Mutating a minibinder against an OmpR/PhoB-type domain-containing protein

Target sequence: MGKLLLLTLNEQEENAIDKIISALADYIELETVQVVPASVLSFPGLEIKQNQRKVFQDGKEINLTRLEYNTLVLLASNPGIVFTQTQIFEAVWNMDSDSCHSSVVNVIYNLRKKIEPNSKNPTYIKTVLGVGYKFDI

Starting binder sequence: SSNRLIIARLKGSEDEIIIQIIKDEDGEVSNVYAFVPDNEEVEKELLSLLRKYFPGKKVRVFRIFRERRRR

Structure prediction before any mutation:
């Protein structure tokens, strides 16, 4: 109770988002601005509490590396979108760093081992042959 | 005062635009990513806006596609 991790946007960040959305009004229809007190992504057997950077499989907390967590959030926040390895790398890895030792393939492999009931037949993170990966229940 | 995931729909399309803000261990914004359908005008404008309002942050806009389940 006394130390709630503040996983929210501050006032400046919220104002910036509001201005960006307003400036794009000619191109977009705002479908949802969810002030999501939990950027909580809930799926059968898997829960991601983004405000706390915690992941639960069947109610048990799972420890992910930073790359694994960020990859999971990228995919799970965008169900059905197929991301290429390059897109995952650019979104999750530092684009200016050539020193990344873990490949996207290795991170997906390790992530599946930790969150999939059967990593040989994944139910969350699926390969789209010749293209990349998606989150699709 | 919330963590955010912004979802907007591109006018005249079923496609969505997604903006993700990534914070470091200190709670400071480190990366801002946007995922857009193949639309050069929206991509350029969004990149310009993200750079303007998140100066000094790692800003990237990615063109993506969404796999449809229809055949």
């Amino acid at each position: 109770m006394g130390k709630l991790l503040l996983l929210t946007l501050n006032e400046q960040e919220e104002n910036a988002i509001d201005k960006i959305i307003s400036a794009l009004a000619d191109y977009i229809e705002l479908e949802t601005v969810q002030v999501v007190p939990a950027s909580v992504l809930s799926f059968p057997g898997l829960e991601i509490k983004q405000n706390q950077r915690k992941v639960f499989q069947d109610g048990k907390e799972i420890n992910l590396t930073r790359l694994e967590y960020n990859t999971l959030v990228l995919l799970a926040s965008n169900p059905g979108i197929v991301f290429t390895q390059t897109q995952i790398f650019e979104a999750v890895w530092n684009m200016d760093s050539d020193s990344c030792h873990s490949s996207v393939v290795n991170v997906i492999y390790n992530l599946r081992k930790k969150i999939e009931p059967n990593s040989k037949n994944p139910t969350y993170i699926k390969t789209v042959l010749g293209v990349g990966y998606k989150f699709d229940i | 005062s919330s963590n955010r995931l912004i979802i907007a729909r591109l006018k005249g399309s079923e496609d969505e635009i997604i903006i993700q803000i990534i914070k470091d261990e200190d709670g400071e914004v480190s990366n801002v990513y946007a995922f857009v359908p193949d639309n050069e005008e929206v991509e350029k404008e969004l990149l310009s806006l993200l750079r303007k309002y998140f100066p000094g942050k790692k800003v990237r806009v990615f063109r993506i596609f969404r796999e449809r389940r229809r055949r």

The target is a bacterial OmpR/PhoB-type domain-containing protein. The 71-residue binder starts out covering hydrophobic target residues I17, I20 and L24, a second patch around target I81, F83 and A91, and charged target groups including E13 and K134. Nothing here is measured: every structure and every effect is predicted.

Each mutant is compared with the parent sequence, the best design so far. Residues belong to the binder unless marked as the target's.

1. Problem: Are E25→S and I64→V likely to hurt the interaction? Solution: No, they are predicted to help, and both enter the parent sequence. Loop position 25 has no lasting target contact before or after, and V64 rests on target I81 as isoleucine does. R9 loses its salt bridge to target E31. These contacts neither explain the gain nor single out either mutation.

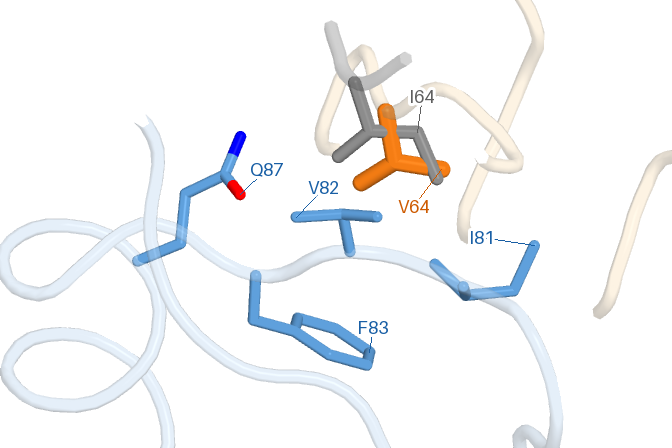
I64→V is shown near target I81, V82 and F83, with the old side chain gray, the new one orange and target residues blue. Only one of the repeated predictions is pictured each time, with dashes for its possible hydrogen bonds; the text goes by what most predictions agree on, which may be fewer bonds.

2. Problem: Suppose we introduce R9→W; what happens to binding? Solution: Predicted binding decreases. In the first strand, tryptophan lies against target G2 and E31, and its backbone hydrogen bond moves from target E31 to E29. The binder shifts, perhaps to accommodate the bulky ring.

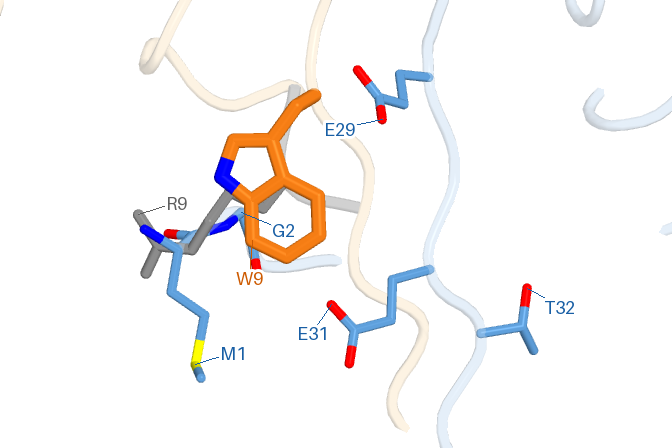
R9→W is shown with target G2, E29 and E31.

3. Problem: Does N3→Y reduce affinity for the target? Solution: No, predicted affinity seems steady, and the parent sequence stays. This loop residue trades a hydrogen bond to target Q50 for glancing contact with target L6 and A38, suggesting that the bond is dispensable.

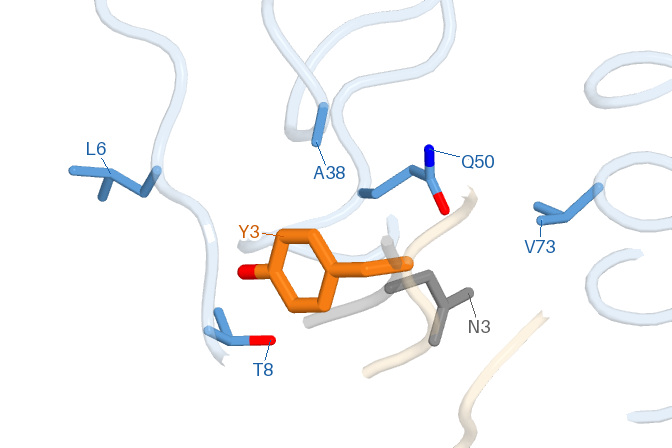
N3→Y appears beside target L6, A38 and Q50.

4. Problem: Do V42→R and V64→I make this a weaker binder? Solution: No, modelled binding is about unchanged, and neither is kept. In the helix, R42 meets target I28 more fully than valine does, while position 64 stays on target I81. Either branched side chain seems acceptable at 64, although the two mutations could offset each other.

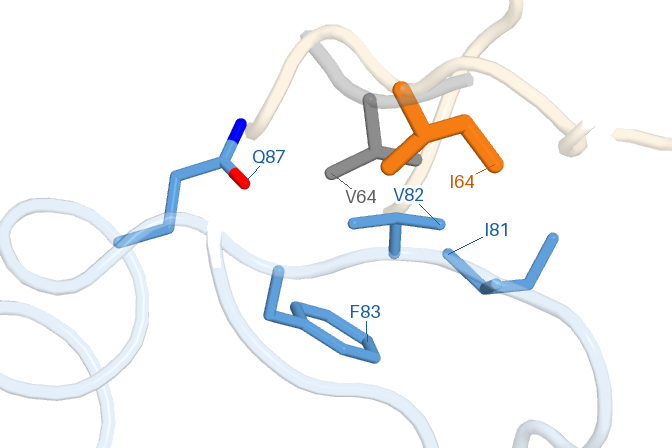
V64→I is drawn with target I81, V82 and F83.

5. Problem: Is S1→Y likely to hurt the interaction? Solution: No, it is predicted to stay about the same, and the mutation is left behind. Serine only grazes target Q50 and N51, and tyrosine only grazes target R53, so this end of the chain probably contributes little.

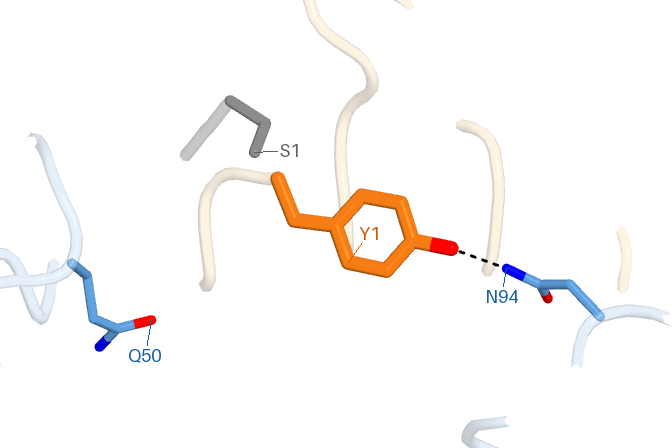
S1→Y is shown with target Q50 and N94.

6. Problem: What happens to binding if we introduce L49→F? Solution: Computed binding decreases. From the helix, leucine reaches target I20, A23 and L24. Phenylalanine misses the last of these, and F54 leaves target I17. A flat ring may fit this helical surface less well than a branched chain.

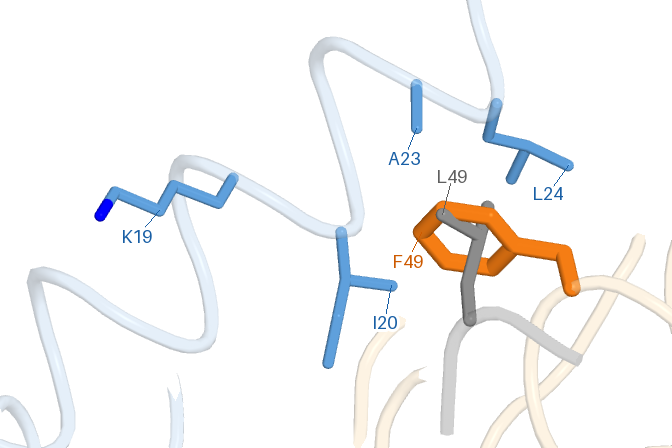
L49→F appears with target I20, A23 and L24.

7. Problem: Does K23→L reduce affinity? Solution: Yes, predicted affinity falls. This second-strand lysine forms a salt bridge with target E13, hydrogen-bonds to the backbone of target T8 and touches target L9. Leucine merely leans on target E13, and the binder shifts. Losing the charged amino group is a plausible cause.

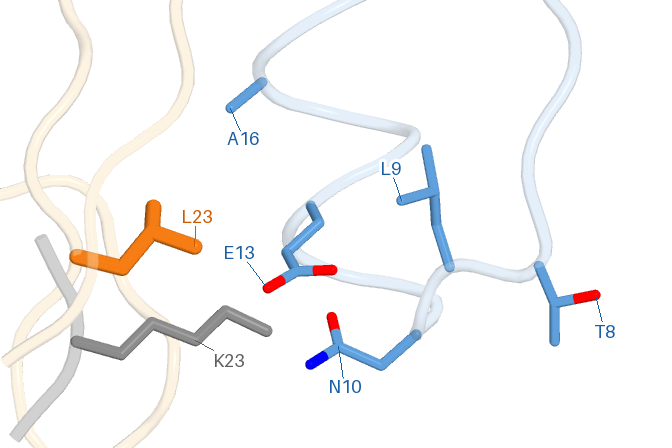
K23→L is drawn beside target T8, L9 and E13.

8. Problem: Does R9→F make this a weaker binder? Solution: Yes, weaker in the prediction. The backbone hydrogen bond to target E31 gives way to a faint touch. Although that bond uses no side-chain atoms, an aromatic side chain may disturb the strand alignment it needs.

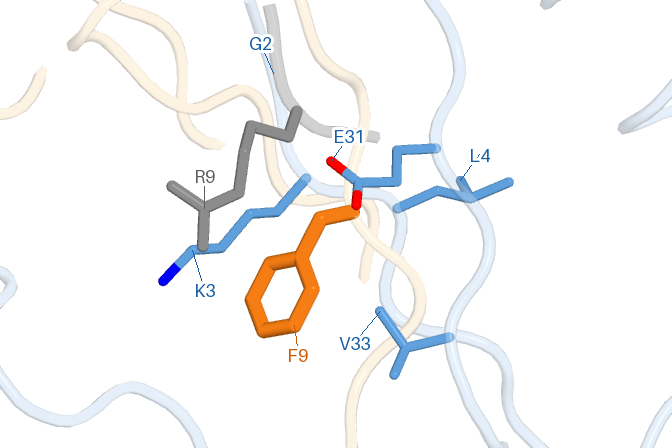
R9→F is shown near target G2, E31 and V33, with the old binder laid onto the new pose.

9. Problem: Are L49→F and F65→Y likely to hurt the interaction? Solution: Yes, they are expected to hurt it. F49 again misses target L24. In the loop, Y65 keeps its backbone bond and packing with target V82 but loses target V131. Since L49→F is unfavorable alone, we cannot assign blame to the tyrosine.

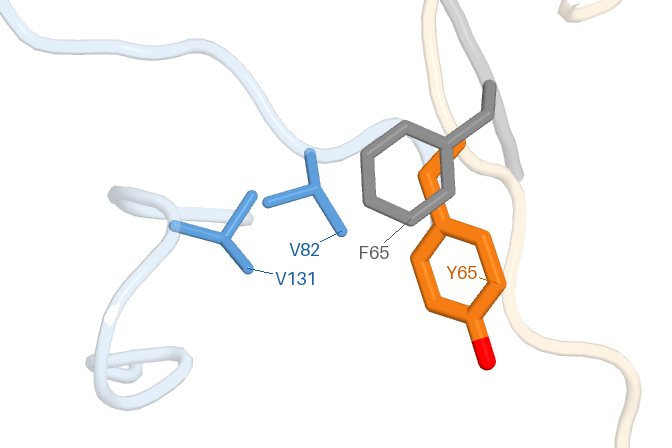
F65→Y appears with target V82 and V131.

10. Problem: Suppose we introduce F62→V; what happens to binding? Solution: Predicted binding roughly stays put, and the parent sequence retains F62. In the fourth strand, the ring spans target Q87, E90 and A91, whereas valine reaches only the first. The extra coverage apparently adds little.

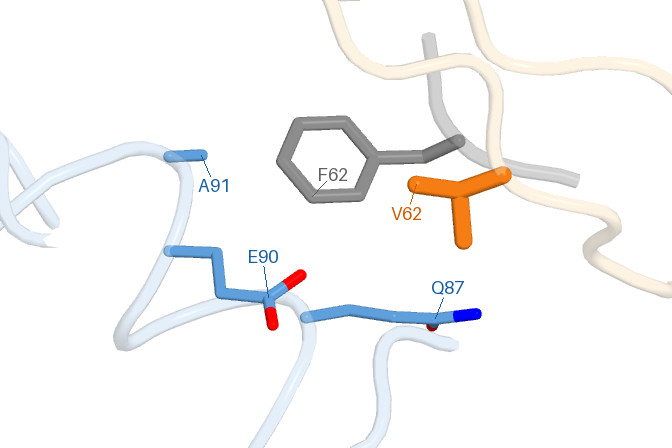
F62→V is drawn with target Q87, E90 and A91.

11. Problem: Does Y33→L reduce affinity? Solution: No, predicted affinity increases, and L33 joins the parent sequence. This third-strand position still sits against target A91 but gives up a hydrogen bond to its backbone. Elsewhere, L5 gains contact with target V36. A smaller, purely hydrophobic side chain may suit the spot, though the contacts do not settle why.

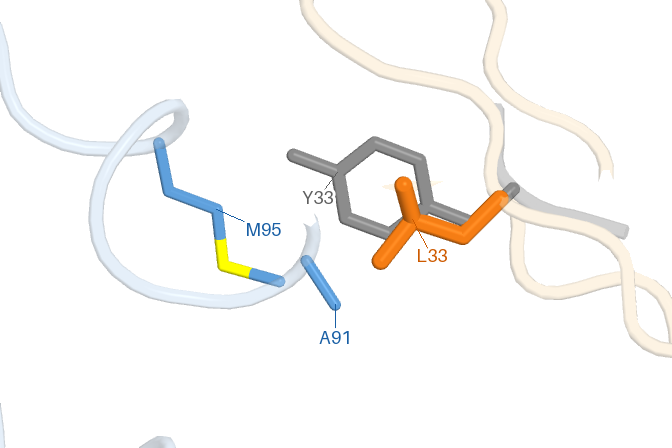
Y33→L is shown beside target A91 and M95.

12. Problem: Do K58→A and E67→H make this a weaker binder? Solution: No, computed binding is much the same, and neither carries forward. Strand position 58 loses only a marginal contact with target N94. In the loop, H67 replaces the salt bridge to target K134 with a hydrogen bond, and adds a backbone bond to target G80 and packing against target V82. Gains and losses may balance.

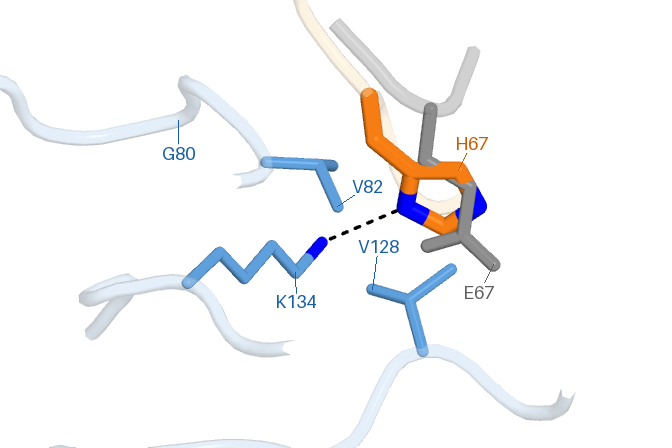
E67→H appears among target G80, V82, V128 and K134.

13. Problem: Is L49→P likely to hurt the interaction? Solution: Yes, it is predicted to hurt badly. Proline keeps contact with target A23 and even adds target I20, but N3 loses its backbone bond to target A38, and I6 leaves target V35. Lacking an amide hydrogen, proline probably distorts the helix, with effects further away.

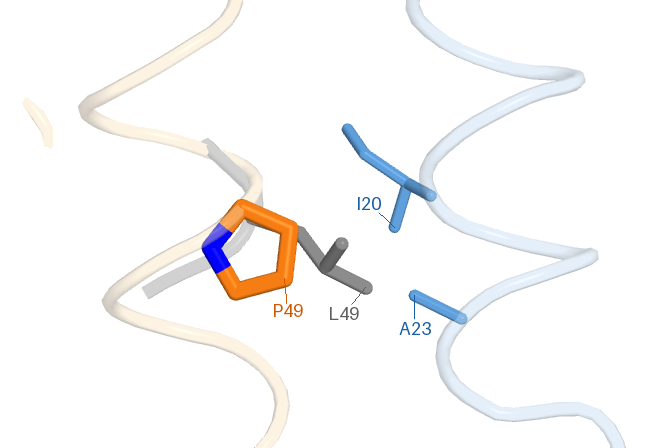
L49→P is drawn with target I20 and A23.

14. Problem: What happens to binding with Q20→R? Solution: Modelled binding decreases. In the second strand, glutamine brushes target S77 and N78, while arginine brushes target V73 and L74. A charge near hydrophobic residues may be unwelcome, but such light contacts explain little.

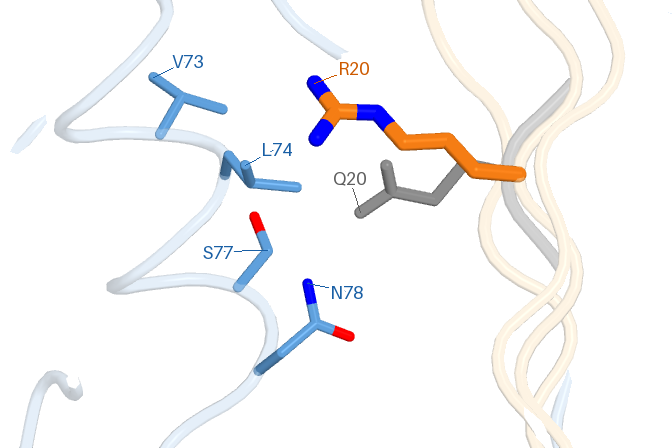
Q20→R is shown with target V73, L74, S77 and N78.

15. Problem: Does K11→N reduce affinity? Solution: Yes, computed affinity decreases. This loop lysine makes both a backbone hydrogen bond and a salt bridge with target E29, and lies along target E29 and E31. Asparagine hardly reaches target E29, suggesting that length and positive charge suit this acidic stretch.

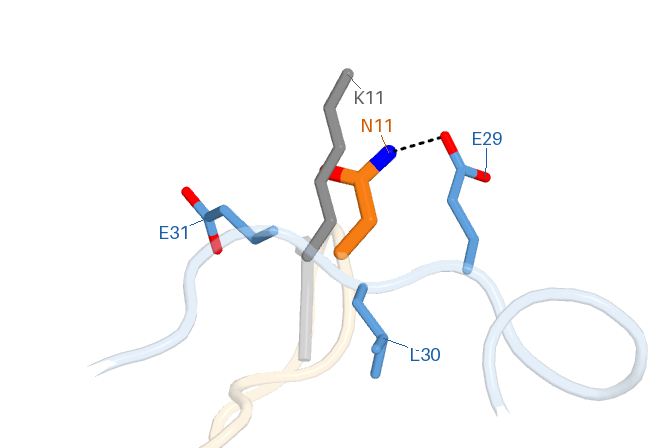
K11→N appears beside target E29, L30 and E31.

16. Problem: Does R9→Y make this a weaker binder? Solution: Yes, it is predicted to be far weaker. Backbone bonds to target E31 and T32 give way to one with target E29, while tyrosine contacts target M1 and hydrogen-bonds to target G2. The binder shifts, and N3 and L5 lose their backbone bonds to target A38 and V36. Again, an aromatic ring here seems to upset strand pairing.

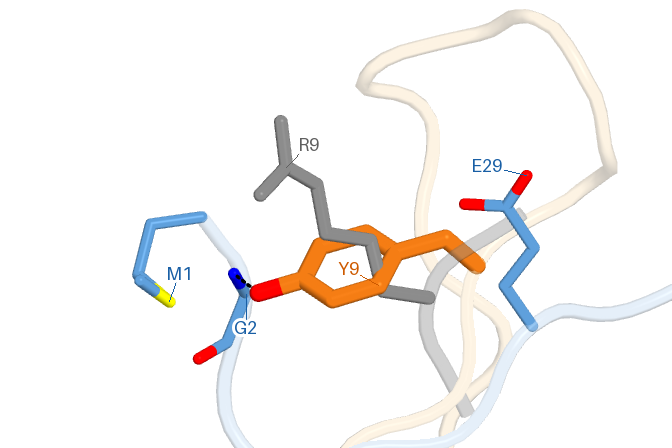
R9→Y is shown near target M1, G2 and E29, with the old binder laid onto the new pose.

17. Problem: Is L5→N likely to hurt the interaction? Solution: No, it is expected to help, and N5 enters the parent sequence. This first-strand residue keeps its backbone bond to target V36 while giving up packing there. Meanwhile, I6 gains contact with target I21, L50 meets target I20, and Q20 hydrogen-bonds to target S77. The benefit may therefore be indirect.

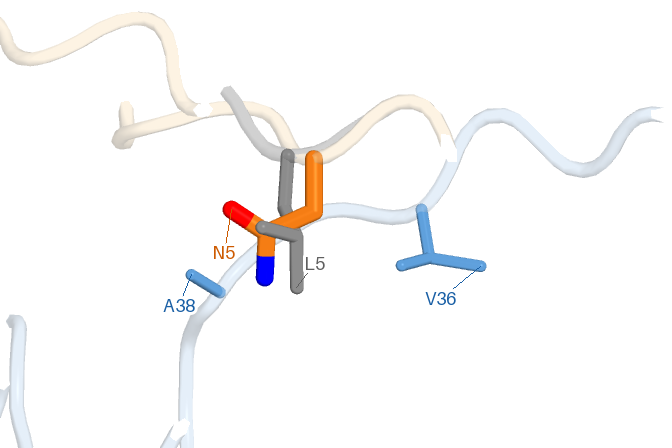
L5→N is drawn with target V36 and A38.

18. Problem: Suppose we introduce R9→P; what happens to binding? Solution: Predicted binding increases, and P9 joins the parent sequence. Backbone bonds to target E31 and T32 are replaced by one to target E29 and packing against target T32. Next door, A8 moves from target L30 to target I28 and V33. Tryptophan and tyrosine also bond to target E29, so that bond alone cannot explain the gain. Proline's compact, rigid ring may be the difference.

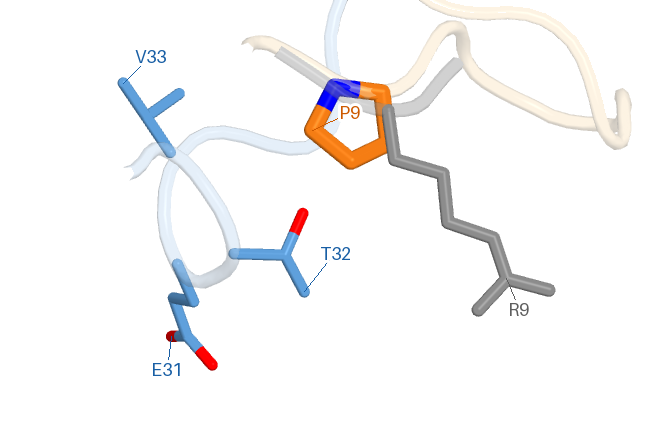
R9→P appears with target E31, T32 and V33.

19. Problem: Does R60→T reduce affinity? Solution: Yes, predicted affinity drops sharply. In the fourth strand, arginine only skims target E90 and N94, and threonine skims just the former. Q20 loses its bond to target S77, and I22 leaves target M95. Attraction to target E90 may matter, but the local contacts do not explain so large a loss.

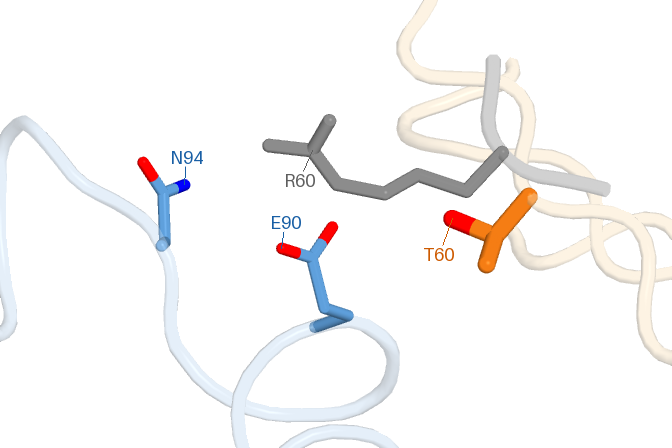
R60→T is shown beside target E90 and N94.

The best design carries L5→N, R9→P, E25→S, Y33→L and I64→V. It is predicted to be far better than the start, and its interface is modelled with confidence.

Final sequence: SSNRNIIAPLKGSEDEIIIQIIKDSDGEVSNVLAFVPDNEEVEKELLSLLRKYFPGKKVRVFRVFRERRRR

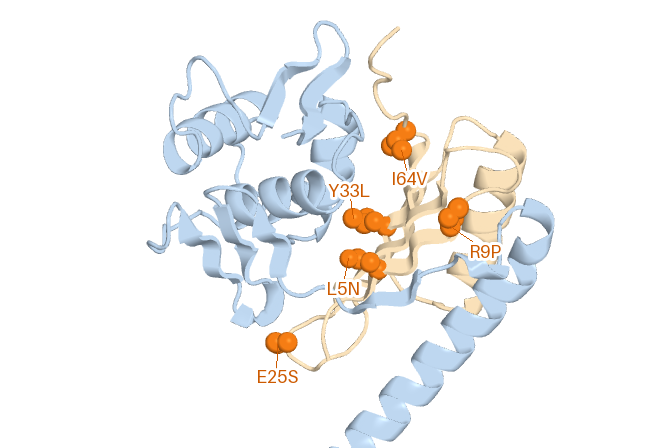
The whole final complex shows the target in pale blue and the binder in pale orange, with side chains that differ from the start as orange spheres.

What does this target want from a binder? The predictions favor backbone pairing from binder positions 3, 5, 7 and 9 to target A38, V36, Q34 and E29, with asparagine at 5 and proline at 9. Hydrophobic I6, I21, L49, Y53 and F54 cover the target helix around I17, I20 and L24. L33, F35, V64 and F65 cover the second patch, with leucine preferred to tyrosine at 33.

The predictions also favor long, positive side chains near the target's acidic residues: K11 by target E29, K23 by target E13 and R60 by target E90. Positions 1, 3 and 62 tolerate the replacements tried. The changes they disfavor are aromatic rings at 9, phenylalanine or proline at 49, arginine in place of Q20, and shorter, uncharged side chains at 11, 23 or 60.